Researcher: This site on a PucR family transcriptional regulator from Actinomycetes mixes greasy helical side chains with charged ones, so a partner has to cover the first without stranding the second. We start from an 87-residue minibinder.

Target: MREGGSHGSARPGVLVPAYDESWDDILLRRLRAAARTGRTPARGPVPTLMRYDARHGTRFVATLRAWLESQGDLTAAAERLEVHPNTVRNRLRKMGEITPLDLGDARKRLALTIMLAAVEEEPGH

Starting binder: MSEFERILEKRVKKMPPKERKNFLSGFEFAKEAIKALVQQVINHSESGEERERELEKVKELFKRLMRNLPGFHGMNEEYEILMEELQ

The two are predicted to dock like this:
């Protein structure tokens, strides 16, 4: 019986979830590894905020999207959302308490942009 | 070396060191993400027309990433050069 003799062994420790791998690195690795859109909820700040919004009736995902589309301009984001700029600032702070965002980090801002784009698209087209 | 990369290098050298590091890290992340998405489209598109349509979506995502890259806003000429090179 042939049992997959062509496969090279992988290092077992690579699968340890306690590594210092951030969610933006995980996203990039997933993009590289597979073409399929996973139906399982992805880990990360956007799925976390989506579940929070669904349970609490908040608009955190919409607020994050507006803030990114406004290149971090609170006034522009607030105008798009029809709220005061302090509301946007307070929502961003509360989001960070729910899941760390680190919005000054360019890698994390771009990973959030990719995650938001993926949510806007239907899986499989 | 592409024209965009030469112009970008000059602009990046003028950035404060923390801003430069953050910009380069984000730019490299964007390139690697787009490369992976392009490869995914190539590997899984079923026709030339589907491939072209899906690659256009990836190009639009790249534009969106560059607009959200701290330190890149206001680089309209460099952005247009980059878009020309992506054709």
């Amino acid at each position: 019986m042939r049992e997959g003799g062509s496969h090279g062994s992988a290092r077992p420790g690579v699968l340890v979830p306690a590594y210092d791998e951030s969610w933006d690195d995980i996203l990039l690795r997933r993009l590289r590894a597979a073409a399929r859109t996973g139906r399982t909820p992805a880990r990360g700040p956007v799925p976390t905020l989506m579940r929070y919004d669904a349970r609490h009736g908040t608009r955190f995902v919409a607020t994050l999207r507006a803030w990114l589309e406004s290149q971090g301009d609170l006034t522009a984001a607030a105008e798009r959302l029809e709220v005061h700029p302090n509301t946007v600032r307070n929502r961003l702070r509360k989001m960070g308490e729910i899941t760390p965002l680190d919005l000054g980090d360019a890698r994390k801002r771009l990973a959030l942009t990719i995650m938001l784009a993926a949510v806007e698209e239907e899986p499989g087209h | 070396m592409s024209e965009f990369e030469r112009i970008l290098e000059k602009r990046v050298k003028k950035m404060p060191p923390k801003e430069r590091k953050n910009f380069l890290s984000g730019f490299e992340f964007a390139k690697e993400a787009i490369k992976a998405l392009v490869q995914q489209v190539i590997n899984h598109s079923e026709s030339g027309e589907e491939r072209e349509r899906e690659l256009e979506k990836v190009k639009e995502l790249f534009k969106r990433l560059m607009r959200n890259l701290p330190g890149f806003h206001g680089m309209n000429e460099e952005y247009e050069i980059l878009m020309e090179e992506l054709q």

Modeller: Every structure and outcome here is computed, and none is measured.

Researcher: What does p.Glu32Lys + p.Arg64Phe do, in the binder's second and third helices?

Modeller: Computed binding drops sharply, leaving no reliable pose. Binder Glu32 and Arg64 form salt bridges with target Arg32 and Glu120. Reversing one charge and erasing the other probably forfeits both.

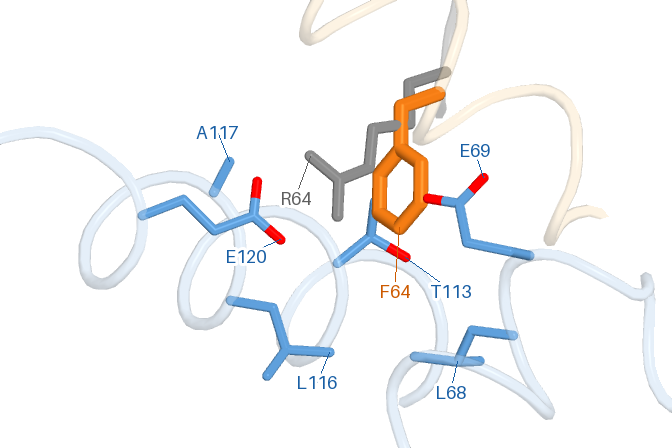
p.Arg64Phe overlaid on the earlier pose near target Thr113 and Glu120, with the old side chain gray, the new orange and the target blue. The close-ups each come from a single predicted structure, whose polar contacts are dashed; the text counts only contacts that most of the models share.

Researcher: And p.Gln40Asn + p.Leu65Met, on the same helices?

Modeller: A predicted gain, making this the best design so far. The shorter Asn40 keeps its contact with target Ala35 and adds a hydrogen bond to the Ala34 backbone. Flexible Met65 covers target Leu110, Thr113 and Ile114, as leucine did. Binder Asn68 and the Arg67 backbone gain hydrogen bonds to target Thr113 and Gln71, respectively. Either replacement could be responsible.

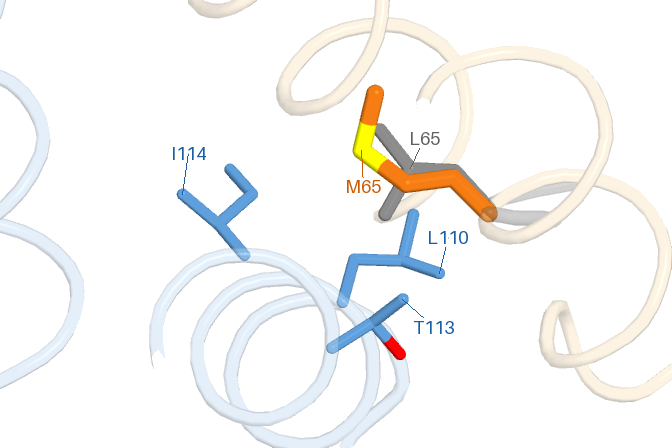
p.Leu65Met with target Leu110, Thr113 and Ile114.

Researcher: Building on that, p.Ala30Leu + p.Arg67Val + p.Leu69Tyr?

Modeller: It scores far below, and the model cannot place it reliably. Binder Ala30 grazes target Leu110 and Leu69 rests against it, so enlarging both may crowd that spot. Valine, a poor helix former, might also disturb the backbone bond to target Gln71.

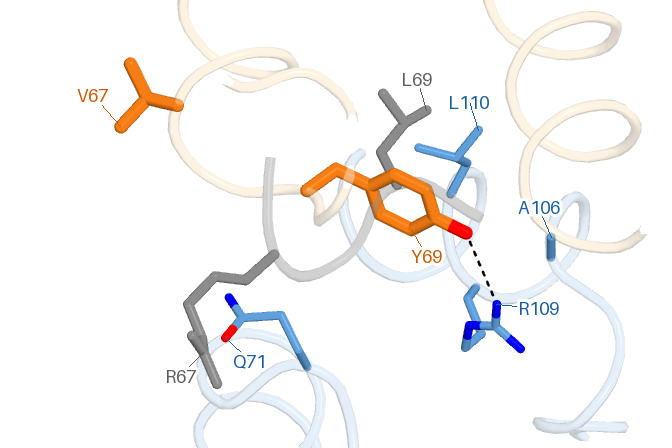
p.Leu69Tyr and p.Arg67Val with target Gln71 and Leu110.

Researcher: What about p.Asn22Ser + p.Leu37Gly in the second helix?

Modeller: Much less likely to bind, by the model, with no dependable arrangement. Binder Asn22 hydrogen-bonds to the backbone of target Gly104 and Ala106, which serine may be too short to bridge. Leu37 only brushes target Leu31, but glycine could loosen the helix.

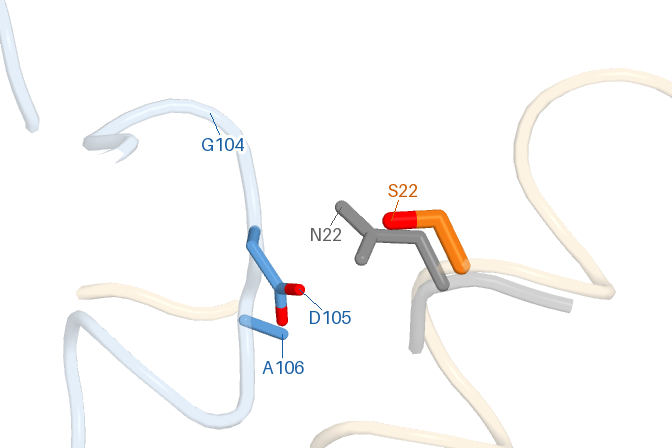
p.Asn22Ser overlaid on the earlier pose by target Gly104 and Ala106.

Researcher: Next is p.Leu8Val + p.Pro70Gly + p.Gly74Pro, in the first helix and a loop.

Modeller: Computed binding goes up, and this becomes the best design so far. The contacts don't explain why. Binder positions 8 and 74 have no steady target partner before or after. Gly70 gives up proline's packing on target Ala106 and Arg109 and just grazes Gln71, while binder Asn68 loses a backbone hydrogen bond to Arg109. The loop may simply settle more comfortably.

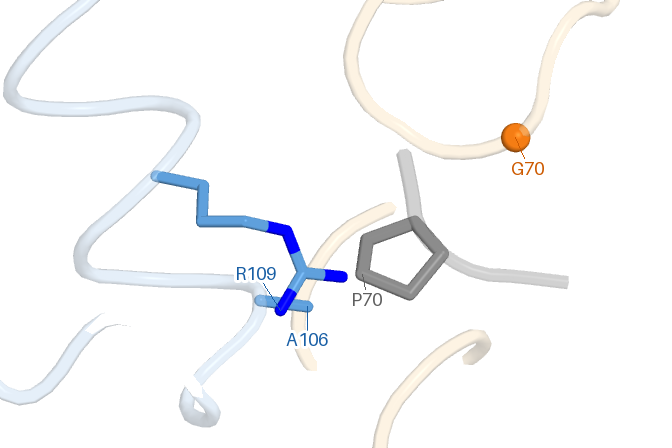
p.Pro70Gly with target Ala106 and Arg109.

Researcher: From there, p.Asn22Leu + p.Met65Tyr?

Modeller: A large predicted loss, with the pose uncertain. Leucine's side chain cannot hydrogen-bond to the target backbone, and a rigid tyrosine may not fit where methionine lies across target Leu110, Thr113 and Ile114.

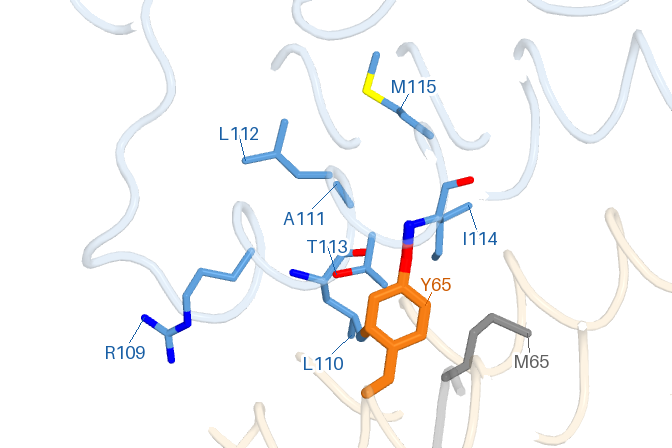
p.Met65Tyr with target Leu110, Thr113 and Ile114.

Researcher: How about p.Asn22Leu + p.Leu61Asp?

Modeller: This scores far below the best design so far, with no trustworthy placement. Besides removing the binder's Asn22 amide, it puts a charge where third-helix Leu61 meets target Ile114. Burying a carboxylate there would be costly.

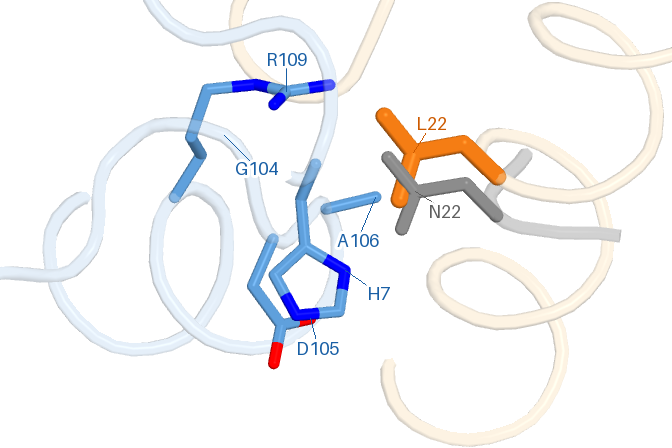
p.Asn22Leu overlaid on the earlier pose near target Gly104, Asp105 and Ala106.

Researcher: And p.Arg11Gln + p.Arg64Lys + p.Glu84Lys?

Modeller: Less likely to bind, by the model. Binder positions 11 and 84 make no lasting target contact. Lys64 keeps the salt bridge to target Glu120 and adds one to Glu69, but loses arginine's packing on Thr113. Binder Asn40, His44 and Arg67 also lose contacts, so the extra ion pair apparently does not compensate.

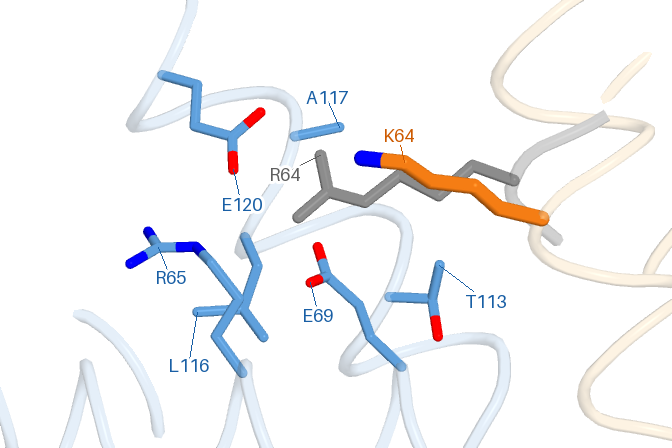
p.Arg64Lys with target Glu69, Thr113 and Glu120.

Researcher: What follows from p.Asn22Glu + p.Met65Leu?

Modeller: Computed binding goes down. Binder Glu22 still bonds to the target's Ala106 backbone but loses Gly104 and sits near the like-charged Asp105, a plausible penalty. Leu65 touches the same residues as methionine. Binder Ser25 and His44 stop resting on target Arg107 and Arg36.

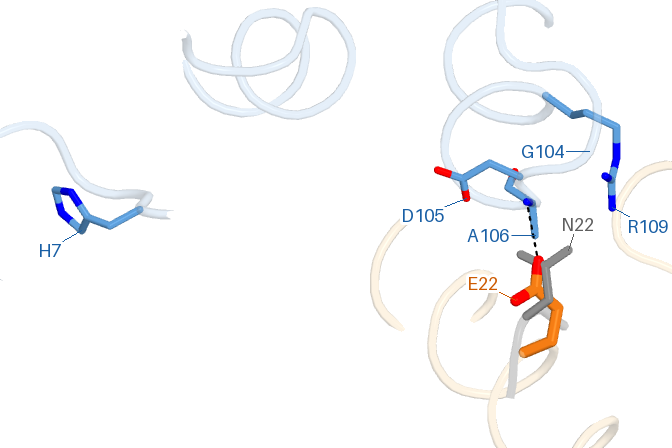
p.Asn22Glu with target Gly104, Asp105 and Ala106.

Researcher: Then p.Gly26Tyr + p.Phe29Leu + p.Leu61Phe?

Modeller: The predicted loss is large, and no convincing complex emerges. Binder Phe29, in the second helix, spans target Asp24, Leu28, Arg107, Leu110 and Ala111, and leucine probably underfills that space. The new rings at 26 and 61 may meanwhile push the surfaces apart.

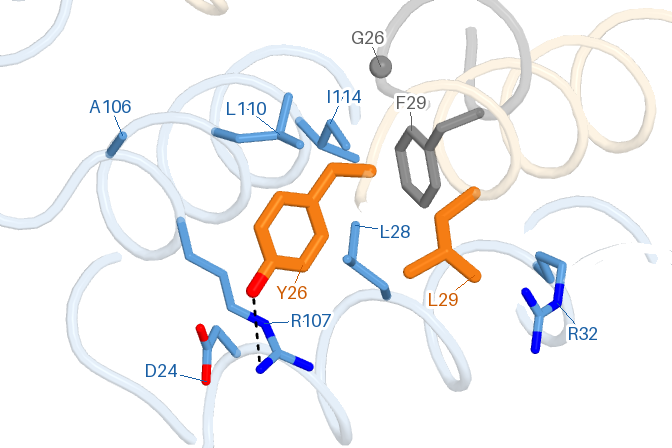
p.Phe29Leu and p.Gly26Tyr with target Leu28, Arg107 and Leu110.

Researcher: How does p.Gln39Leu + p.Leu61Gln + p.Leu69Gln fare?

Modeller: Far below the best design so far, without a settled pose. Polar amides replace the binder leucines covering target Ile114 and Leu110, likely weakening the hydrophobic seal. The effect at 39, beside target Ala35, cannot be separated out.

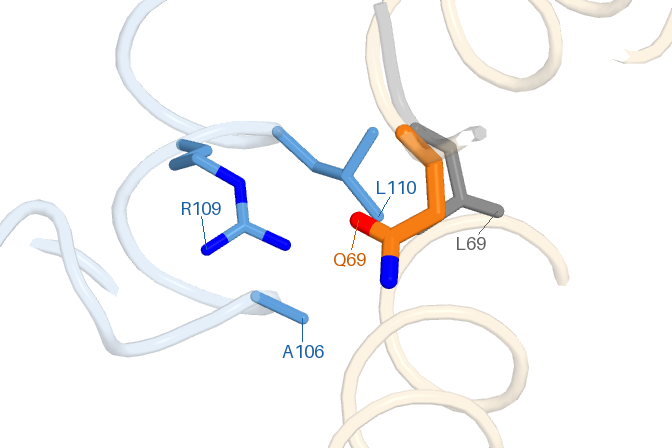
p.Leu69Gln with target Ala106, Arg109 and Leu110.

Researcher: And p.Phe29Met + p.Leu61Asp?

Modeller: Computed binding falls steeply, and the placement is doubtful. Methionine is greasy but lacks the ring's flat face. Aspartate beside target Ile114 could explain the drop alone, though.

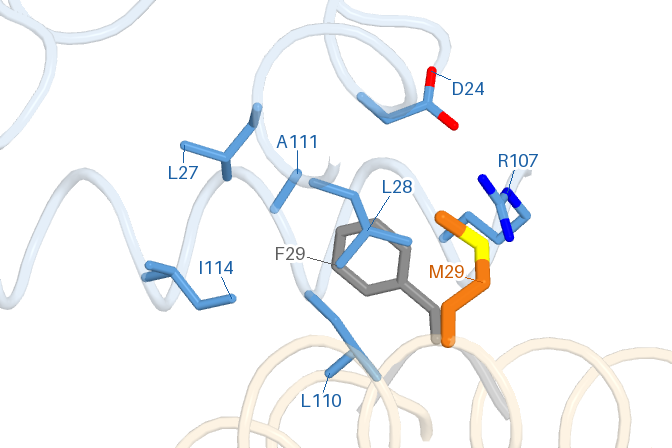
p.Phe29Met overlaid on the earlier pose among target Leu28, Leu110 and Ala111.

Researcher: What of p.Lys57Ile + p.Leu61Glu, both in the third helix?

Modeller: Much less likely to bind, by the model, which finds no secure fit. Isoleucine cannot keep binder Lys57's salt bridge to target Glu121, and glutamate brings charge to the nonpolar Ile114 contact.

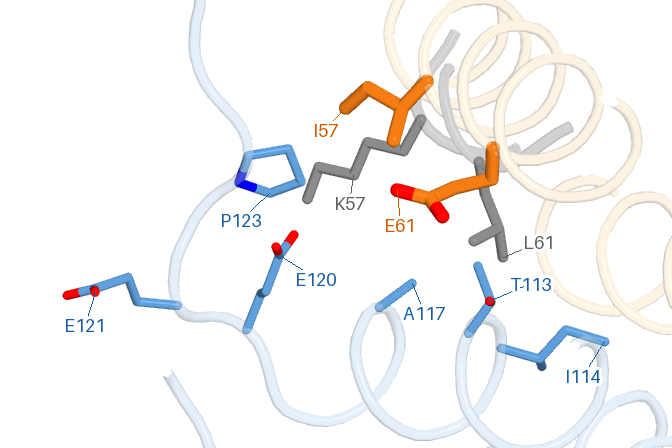
p.Leu61Glu and p.Lys57Ile with target Ile114 and Glu121.

Researcher: Next, p.Phe29Ser + p.Glu32Ala?

Modeller: A heavy predicted loss, with no clear binding position. Both binder side chains lie against target Leu28, so shrinking them presumably uncovers it, and the salt bridge to target Arg32 becomes impossible.

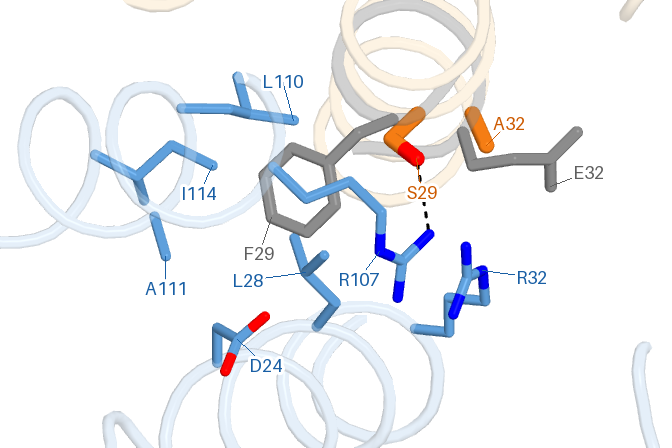
p.Phe29Ser and p.Glu32Ala with target Leu28, Arg32 and Leu110.

Researcher: And p.Leu37Asp + p.Asn68Tyr?

Modeller: It scores far below, its pose unresolved. Aspartate would place a charge near target Leu31. Binder Asn68 touches target Leu68 and bonds to Thr113, and tyrosine may be too bulky to do both.

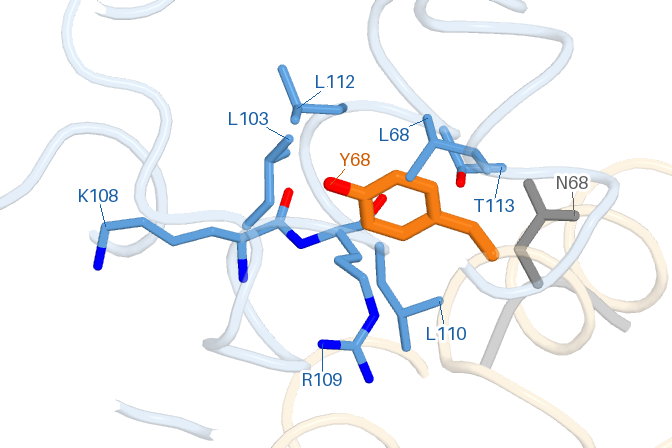
p.Asn68Tyr overlaid on the earlier pose near target Leu68 and Thr113.

Researcher: What does p.Gly26Trp + p.Asn43Val do to the second helix?

Modeller: Computed binding plunges, and no pose is credible. Binder Gly26 lightly touches target Ala106, Arg107 and Leu110, probably leaving no room for a ring. Valine also lacks the amide with which Asn43 bonds to the target's Ala35 backbone.

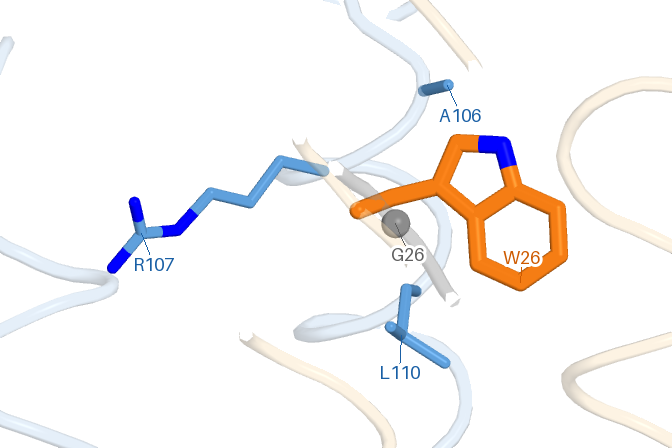
p.Gly26Trp with target Ala106, Arg107 and Leu110.

Researcher: How about p.Phe29Tyr + p.Leu69Ile?

Modeller: Another large predicted loss. Binder Tyr29 keeps the ring's contacts and adds a hydrogen bond to the target's Asp24 backbone, while Ile69 touches target Ala106 as well as Leu110. Yet binder Lys57 loses its salt bridge and Arg67 its backbone bond. A shifted fit is possible, but the contacts hardly explain so large a drop.

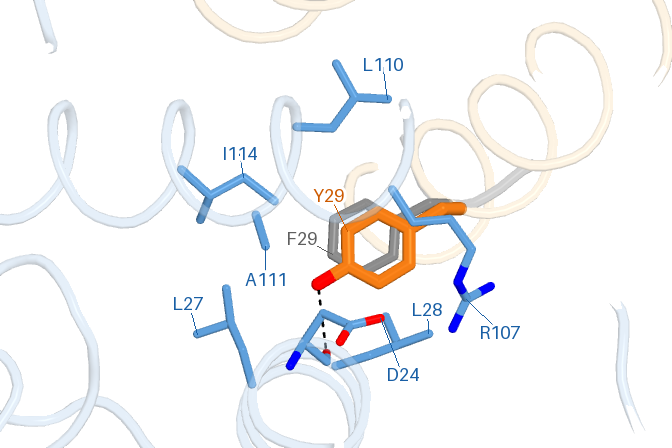
p.Phe29Tyr with target Asp24, Leu28 and Leu110.

Researcher: And p.Ala36Val + p.Leu37Met + p.Leu61Val?

Modeller: It scores about level, so it is not carried forward. Binder Val36 keeps alanine's contacts with target Leu31 and Arg32. Val61 only skims target Ile114 and Ala117, but Met37 now reaches Ile114, perhaps compensating. Binder Asn40 gains a bond to the target's Leu31 backbone, while Gln39, Asn43 and His44 lose contacts.

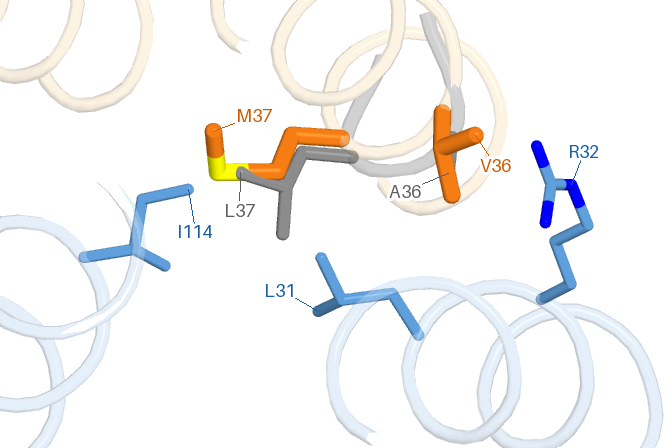
p.Ala36Val and p.Leu37Met with target Leu31, Arg32 and Ile114.

Researcher: What about p.Phe29His + p.Ala36Gly + p.Leu61Glu?

Modeller: Far less likely to bind, by the model, and not placed with any certainty. Histidine and glutamate bring polarity to largely greasy contacts, while glycine removes the methyl group facing target Leu31. Any of these could contribute.

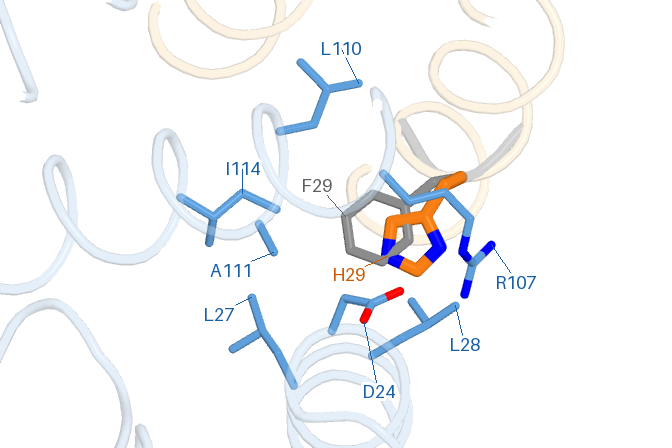
p.Phe29His overlaid on the earlier pose among target Asp24, Leu28 and Leu110.

Researcher: Which design is best overall?

Modeller: The one carrying p.Leu8Val + p.Gln40Asn + p.Leu65Met + p.Pro70Gly + p.Gly74Pro. It scores far above the start, with a confidently predicted interface.

Final binder: MSEFERIVEKRVKKMPPKERKNFLSGFEFAKEAIKALVQNVINHSESGEERERELEKVKELFKRMMRNLGGFHPMNEEYEILMEELQ

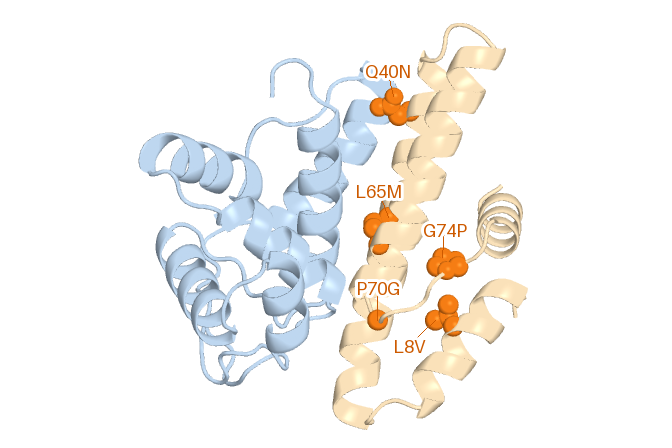
The final complex, target pale blue and binder pale orange, with side chains that differ from the start as orange spheres.

Researcher: So what does this target want from a binder?

Modeller: The predictions favor a hydrophobic centre over target Leu28, Leu110 and Ile114, supplied by binder Phe29, Met65, Leu69 and an aliphatic residue at 61. Around it, they favor binder Glu32, Lys57 and Arg64 pairing with target Arg32, Glu121 and Glu120. Binder amides at 22, 40 and 43 hydrogen-bond to the target's backbone, Asn68 bonds to its Thr113, and His44 caps the stretch from its Ala35 to Gly38.

Every candidate changed several positions, so the cautions are inferences. The predictions argue against polar residues at binder position 61, rings at 26, acid at 22 and replacing Phe29. They favor a snug nonpolar fit edged with matched charges and hydrogen bonds, and added bulk or an extra contact is no guarantee of a gain.